Mutating a minibinder against a bacterial dinitrogenase iron-molybdenum cofactor biosynthesis domain-containing protein

Target sequence: MKIAITAETSQGLDSQVAQHFGHAPYFILVDIEDGAVTATRDIANPFAEAHQPGEIPEFIRQQNAEVMLSGGMGGRAIEFFTQAGIKTATGATGTVRESLEKYLGGTLVAAAPCAESVAHGHG

Starting binder: GETPLERFARRSLEMMEAYERTRDPRLLQAFRRFWRENKGEFRRLLNSNDERLRFAYHDAYDFVYSYFPGEIQ

Co-folded model of the target and the binder:
């Protein structure tokens, strides 16, 4: 399983989670097998200064991430992630390690898209 | 049916969408003033028990950061 987490610094699992998805300077990609971290990769967010909705979700999809964790995320980004088959979770705090443990332990809950929100896209 | 805070969130999204459709710089500056003048309502969005209202806050935050990063500090 591959999980992406927004980060303020490039320190792997010790990075602080970014509180605002769209302008996080880094993403930490974490590989997990059998409940254990097997690899981490820090990547710069190419859209940290500015972006249009959908650009970051597509970038994360290209990294083969299955889950996106962040402190806070807008509804438009969540819709793009959901359409890309990527689960999202918000409310992450502290370090990447701490947030990852909460997610795997079930205390961070993924947001599910509302069917009405999808229908608004082509009204 | 719609609460005042839900109406505020909807107005925020509509203003951003109007700018994105038209690219009219007057609409962009109108949103900058809206952000400045309604900090209390945006704080209520962020602190709401309704996750959709919190999402509306983060939509506005990302917009302001992209066009007016000085307003975030």
């Amino acid at each position: 399983m591959k999980i992406a987490i927004t980060a303020e610094t490039s320190q792997g699992l010790d990075s602080q989670v970014a509180q605002h998805f769209g302008h996080a300077p880094y993403f930490i990609l974490v590989d997990i097998e059998d409940g254990a971290v097997t690899a981490t990769r820090d990547i710069a967010n190419p859209f940290a200064e500015a972006h249009q909705p959908g650009e970051i979700p597509e970038f994360i999809r290209q990294q083969n991430a299955e889950v996106m964790l962040s402190g806070g995320m807008g509804g438009r980004a969540i819709e793009f992630f959901t359409q890309a088959g990527i689960k999202t979770a918000t409310g992450a705090t502290g370090t990447v390690r701490e947030s990852l443990e909460k997610y795997l332990g079930g205390t961070l809950v993924a947001a599910a898209p509302c069917a009405e929100s999808v229908a608004h896209g082509h009204g | 049916g719609e609460t005042p805070l839900e109406r505020f969130a909807r107005r925020s999204l509509e203003m951003m969408e109007a700018y994105e459709r038209t690219r009219d710089p007057r609409l962009l500056q109108a949103f900058r003033r809206f952000w400045r003048e309604n900090k209390g309502e945006f704080r209520r969005l962020l602190n709401s028990n309704d996750e959709r209202l919190r999402f509306a806050y983060h939509d506005a935050y990302d917009f302001v950061y992209s066009y007016f990063p000085g307003e975030i500090q």

All structures and outcomes here are computed, and none has been confirmed by experiment.

1. With S66H, the binder is predicted to bind about as avidly as the starting design, our first incumbent. On binder helix 3, S66 rests against target A50. The larger histidine only grazes target H51 and Q52, and the pose shifts, so the extra bulk seems to buy nothing. The incumbent stays.

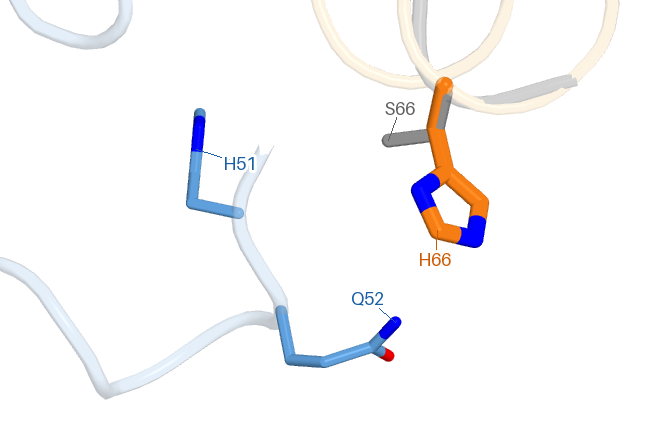
S66H near target H51 and Q52, with the old binder laid onto the new pose; old side chains are gray, new ones orange and target residues blue. Throughout, dashed lines are the polar contacts of just the one model drawn; the text goes by what most predictions agree on, which may be fewer bonds.

2. For D62S, predicted binding is about as strong as the incumbent's. Serine loses the aspartate's packing against target H23 but keeps the hydrogen bond to it, which comes from the binder's backbone. Binder Y65 also gains contact with target E49. The carboxylate looks dispensable, but the mutation is not kept.

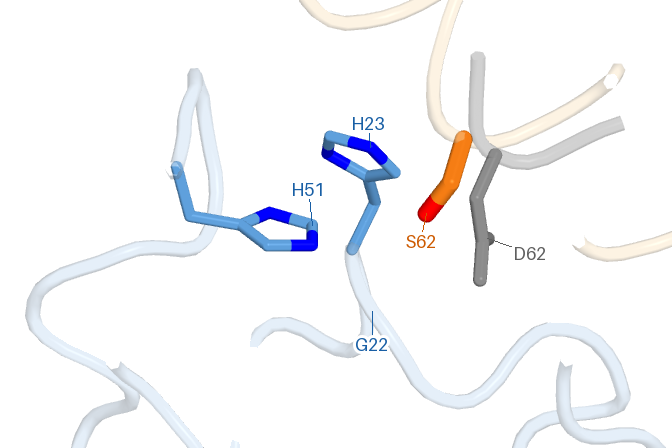
D62S with target G22, H23 and H51.

3. Relative to the incumbent, H58R is predicted to make a far poorer binder. H58, on helix 3, nestles against target loop residues H20, G72 and M73. With arginine, no reliable pose emerges. A compact ring probably suits this spot better than a long, charged chain.

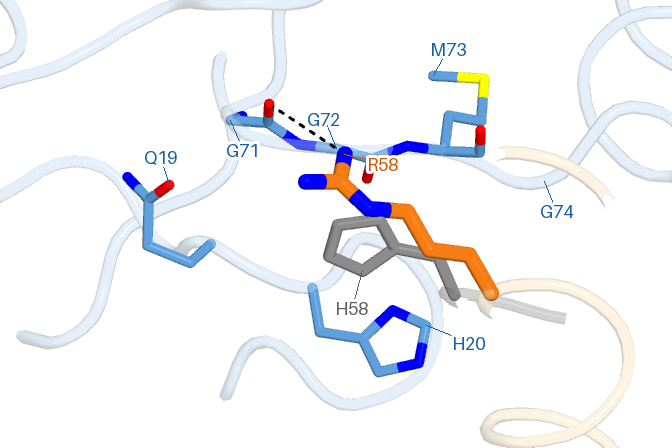
H58R with target Q19, H20 and G71 through G74.

4. The predicted change in binding for D59L is a large decrease. Binder D59 touches target G74, hydrogen-bonds to the backbone of G75 and R76, and forms a salt bridge with R76. Those two residues begin a helix, where exposed backbone NH groups welcome a carboxylate. Leucine can make neither polar interaction, which likely explains why its placement is uncertain.

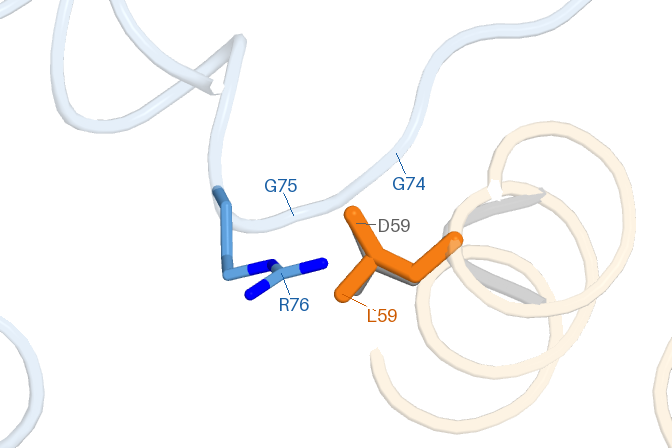
D59L, laid onto the earlier pose, with target G74, G75 and R76.

5. Carrying D62Y, the binder is expected to be far weaker than the incumbent. Aspartate sits against target H23, while the tyrosine variant has no dependable pose. Since serine is tolerated here, crowding by the large ring is a likelier cause than loss of charge.

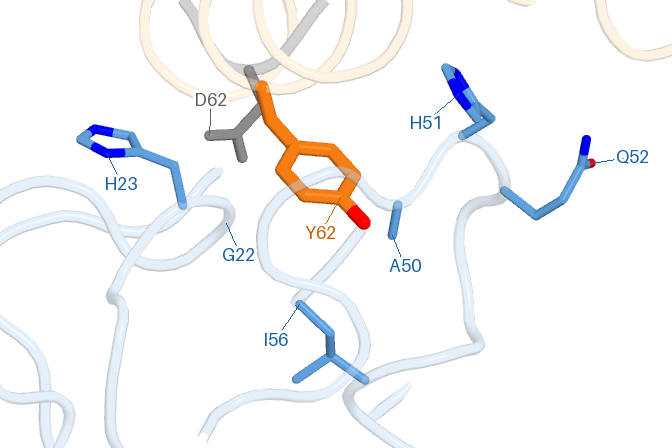
D62Y amid target G22, H23, A50, H51, Q52 and I56.

6. The binder with E20N, R23H and F55L is predicted to bind less avidly than the incumbent. Binder E20, on helix 1, forms a salt bridge with target R76; binder loop residue R23 brushes target Q52; and F55, on helix 3, lies against target G75 and I78. The variant's pose is uncertain. Asparagine removes the charge facing R76, but the three effects cannot be separated.

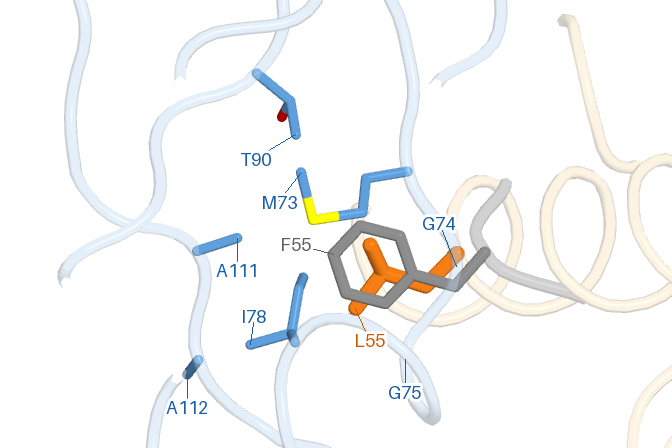
F55L with target M73, G74, G75, I78, T90, A111 and A112.

7. With F55M, the binder is expected to bind much as before. Methionine covers target G75 and I78 as phenylalanine does, although the pose shifts. This nonpolar patch apparently does not require an aromatic ring. The incumbent keeps F55.

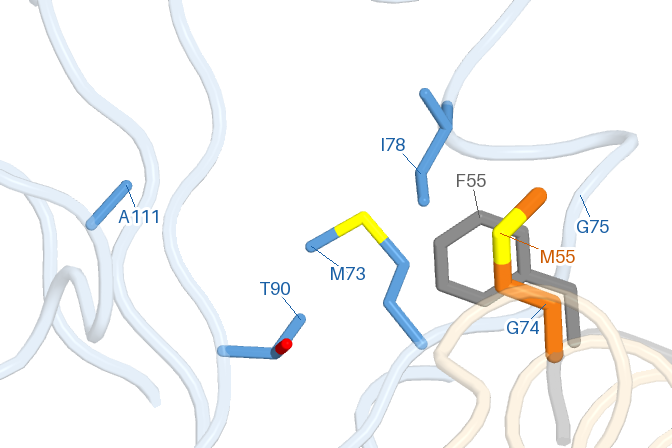
F55M with target M73, G74, G75, I78, T90 and A111.

8. For Y61W with D62G, computed binding is far weaker than the incumbent's. These helix 3 residues originally lie against target H20 and H23, respectively, and the variant cannot be placed with confidence. Tryptophan may crowd H20, or glycine may loosen the helix; neither is tested alone.

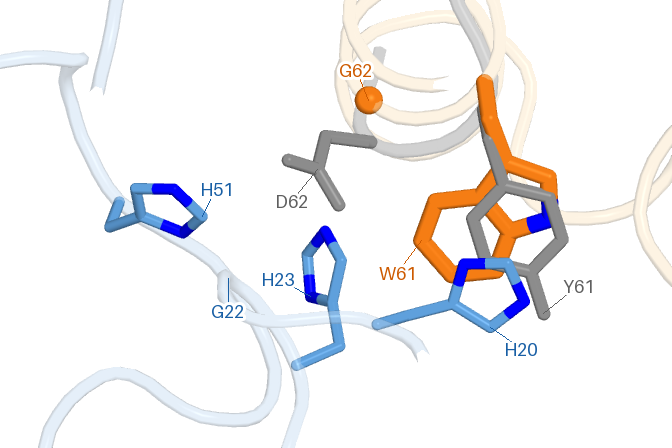
Y61W and D62G with target H20, G22, H23 and H51.

9. Relative to the incumbent, H58L with Y61S gives a much poorer predicted binder. Both original rings lean on target H20, and H58 also meets G72 and M73. No convincing pose remains. Removing both rings plausibly strips away the packing around H20, though each mutation's share is unknown.

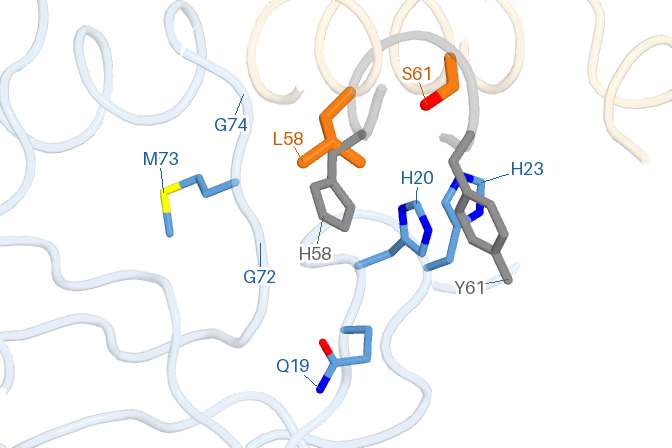
H58L and Y61S with target Q19, H20, H23, G72, M73 and G74.

10. The predicted change for Y65D with Y67T, both on helix 3, is a decrease in binding. Position 65 trades ring packing on target H23 for a hydrogen bond to it, while position 67 loses its faint contact with target Q52. The new bond may not repay the lost packing, but Y67T could also contribute.

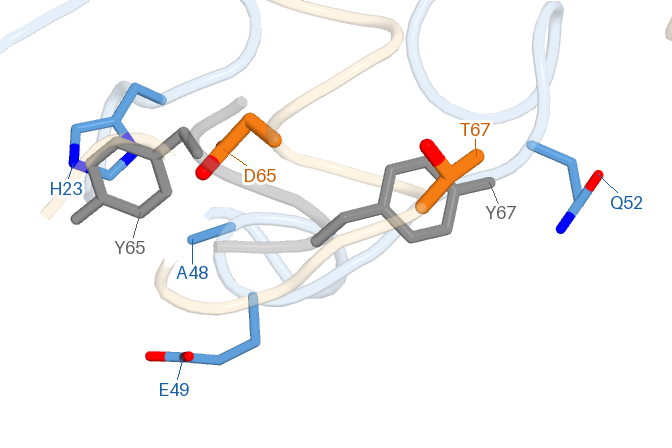
Y65D and Y67T with target H23, A48, E49 and Q52.

11. Carrying D59E and Y61S, the binder is modelled as much weaker than the incumbent. Neither the bonds from D59 to target G75 and R76 nor the contact of Y61 with target H20 can be followed into a trustworthy pose. Glutamate keeps the charge but may reach too far for the backbone bonds. Y61S, also present in candidate 9, could equally be responsible.

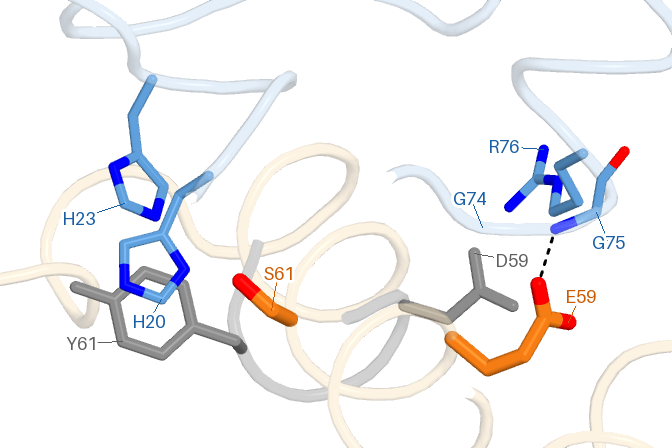
D59E and Y61S with target H20, H23, G74, G75 and R76.

12. The binder with E20K, F55I and D59P is expected to bind far less avidly than the incumbent. Its pose is unresolved. Both acids that paired with target R76 are gone, and lysine may repel that arginine. Proline can distort helix 3, and isoleucine changes the shape offered to target G75 and I78. Any of these could matter.

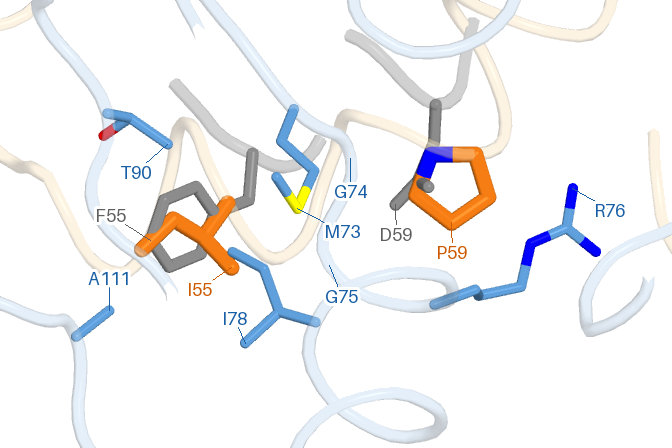
F55I and D59P, laid onto the earlier pose, with target M73 through R76, I78, T90 and A111.

13. With F8V, the binder is predicted to bind more avidly, and this candidate becomes the incumbent. Neither phenylalanine nor valine at this helix 1 position makes lasting contact with the target, so contacts do not explain the gain. A smaller side chain might alter how the binder's own helices settle.

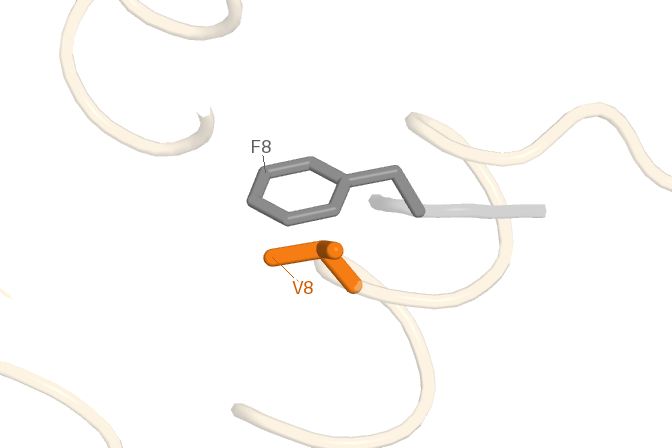
F8V, with no target residue close enough to draw.

14. For F31Y with N49E, predicted binding is stronger than the incumbent's, and both are carried forward alongside F8V. Binder position 31 lies in helix 2 and position 49 in a loop. One gains a hydroxyl and the other a charge, but neither steadily touches the target before or after, leaving the improvement unexplained.

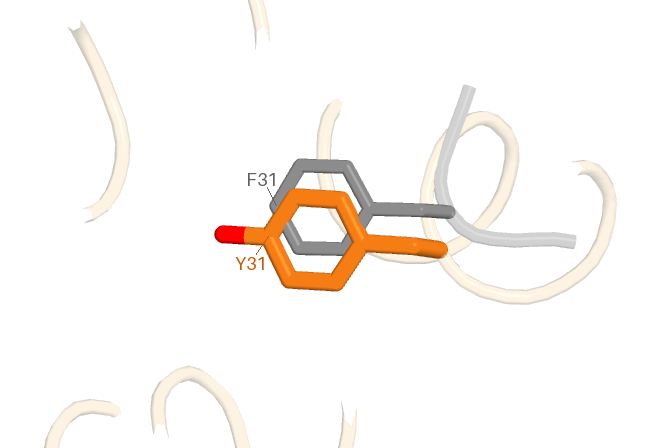
F31Y, with no target residue near enough to show.

15. Relative to the incumbent, K39L, L46A and S66N together make a better predicted binder, and all three are kept. Positions 39 and 46, on helix 2, stay clear of the target. By now S66 both touches target A50 and hydrogen-bonds to the backbone of H51, and asparagine, also small and polar, preserves both contacts. Binder Y65 loses its contact with target E49, and Y67 its hydrogen bond to target Q52. The contacts do not account for the gain, and no single mutation can be credited.

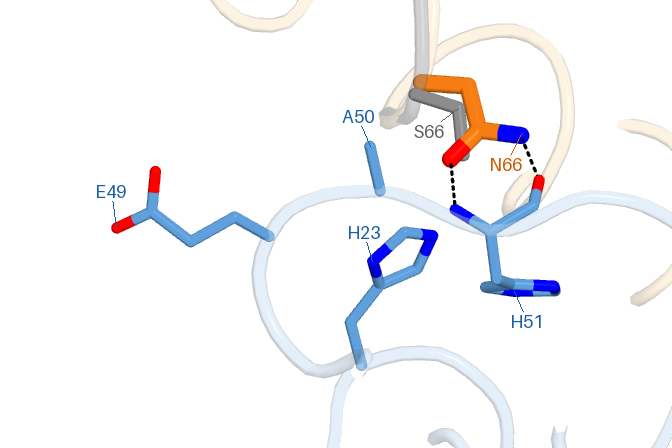
S66N with target H23, E49, A50 and H51.

16. The predicted change for E20M with Y65F is a large drop in binding. Methionine gives up the salt bridge to target R76 and settles against target P53, while F65 still lies on target H23. Binder L13 and D59 also lose their packing on R76, and binder R23 its hydrogen bond to target Q52. The disruption around R76 suggests E20M as the cause, though the missing tyrosine hydroxyl cannot be excluded. The incumbent stays.

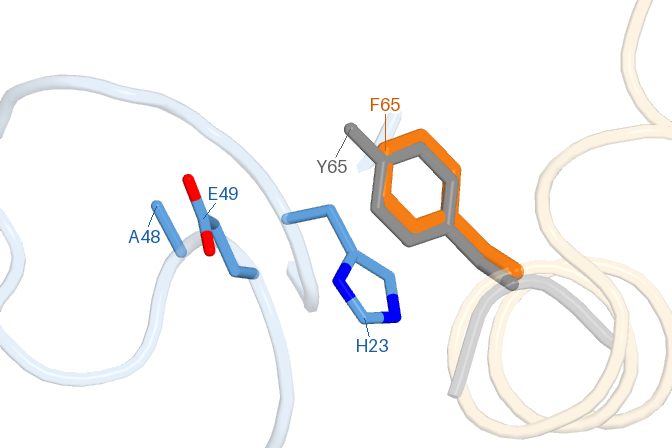
Y65F with target H23, A48 and E49.

17. Carrying D59S, D62E and Y67R, the binder is predicted to be far weaker than the incumbent. Beforehand, D59 engages target G74 through R76, D62 meets target H23, and Y67 skims target Q52; afterward, no pose is credible. Serine cannot replace the salt bridge, an explanation consistent with candidate 4, but the two accompanying mutations may add to the loss.

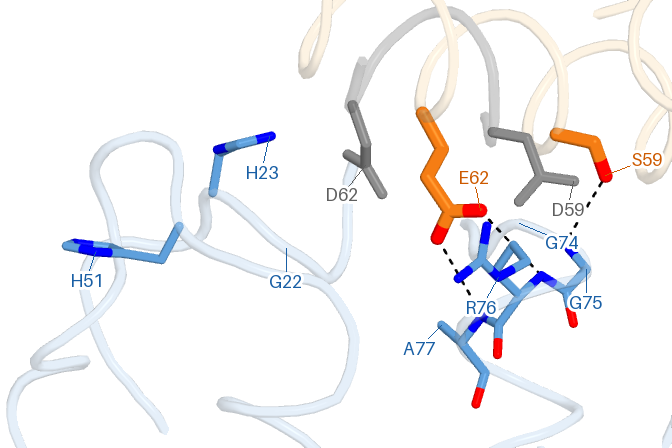
D59S and D62E with target G22, H23, H51 and G74 through A77.

The best design overall is candidate 15, which carries F8V, F31Y, K39L, L46A, N49E and S66N. It has a confidently modelled interface and is predicted to bind far better than the start.

Final binder: GETPLERVARRSLEMMEAYERTRDPRLLQAYRRFWRENLGEFRRLANSEDERLRFAYHDAYDFVYNYFPGEIQ

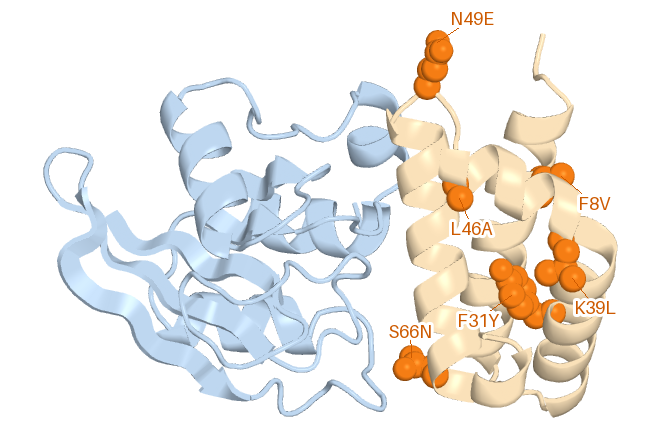
The final complex, with the target pale blue, the binder pale orange and side chains that differ from the start as orange spheres.

The predictions favor an interface carried by binder helix 3. The clearest preferences are aspartate at 59, bonding to the target's G75 and R76 backbone and the R76 charge, and histidine at 58, which fits against target H20, G72 and M73 and finally hydrogen-bonds to H20. Position 55 suits phenylalanine or methionine over target G75 and I78, position 62 suits aspartate or serine beside target H23, and position 66 suits a small polar residue near target A50 and H51.

Evidence from combined mutations also favors keeping the tyrosines at 61 and 65, against target H20 and H23, and the glutamate at 20, paired with target R76. In the final model, binder L13 adds packing on R76 and binder R23 bonds to target Q52.

The predictions disfavor removing the acids facing R76, arginine at 58 and a bulky ring at 62. Every predicted gain includes mutations away from the interface, so they favor preserving these contacts while varying the rest of the binder.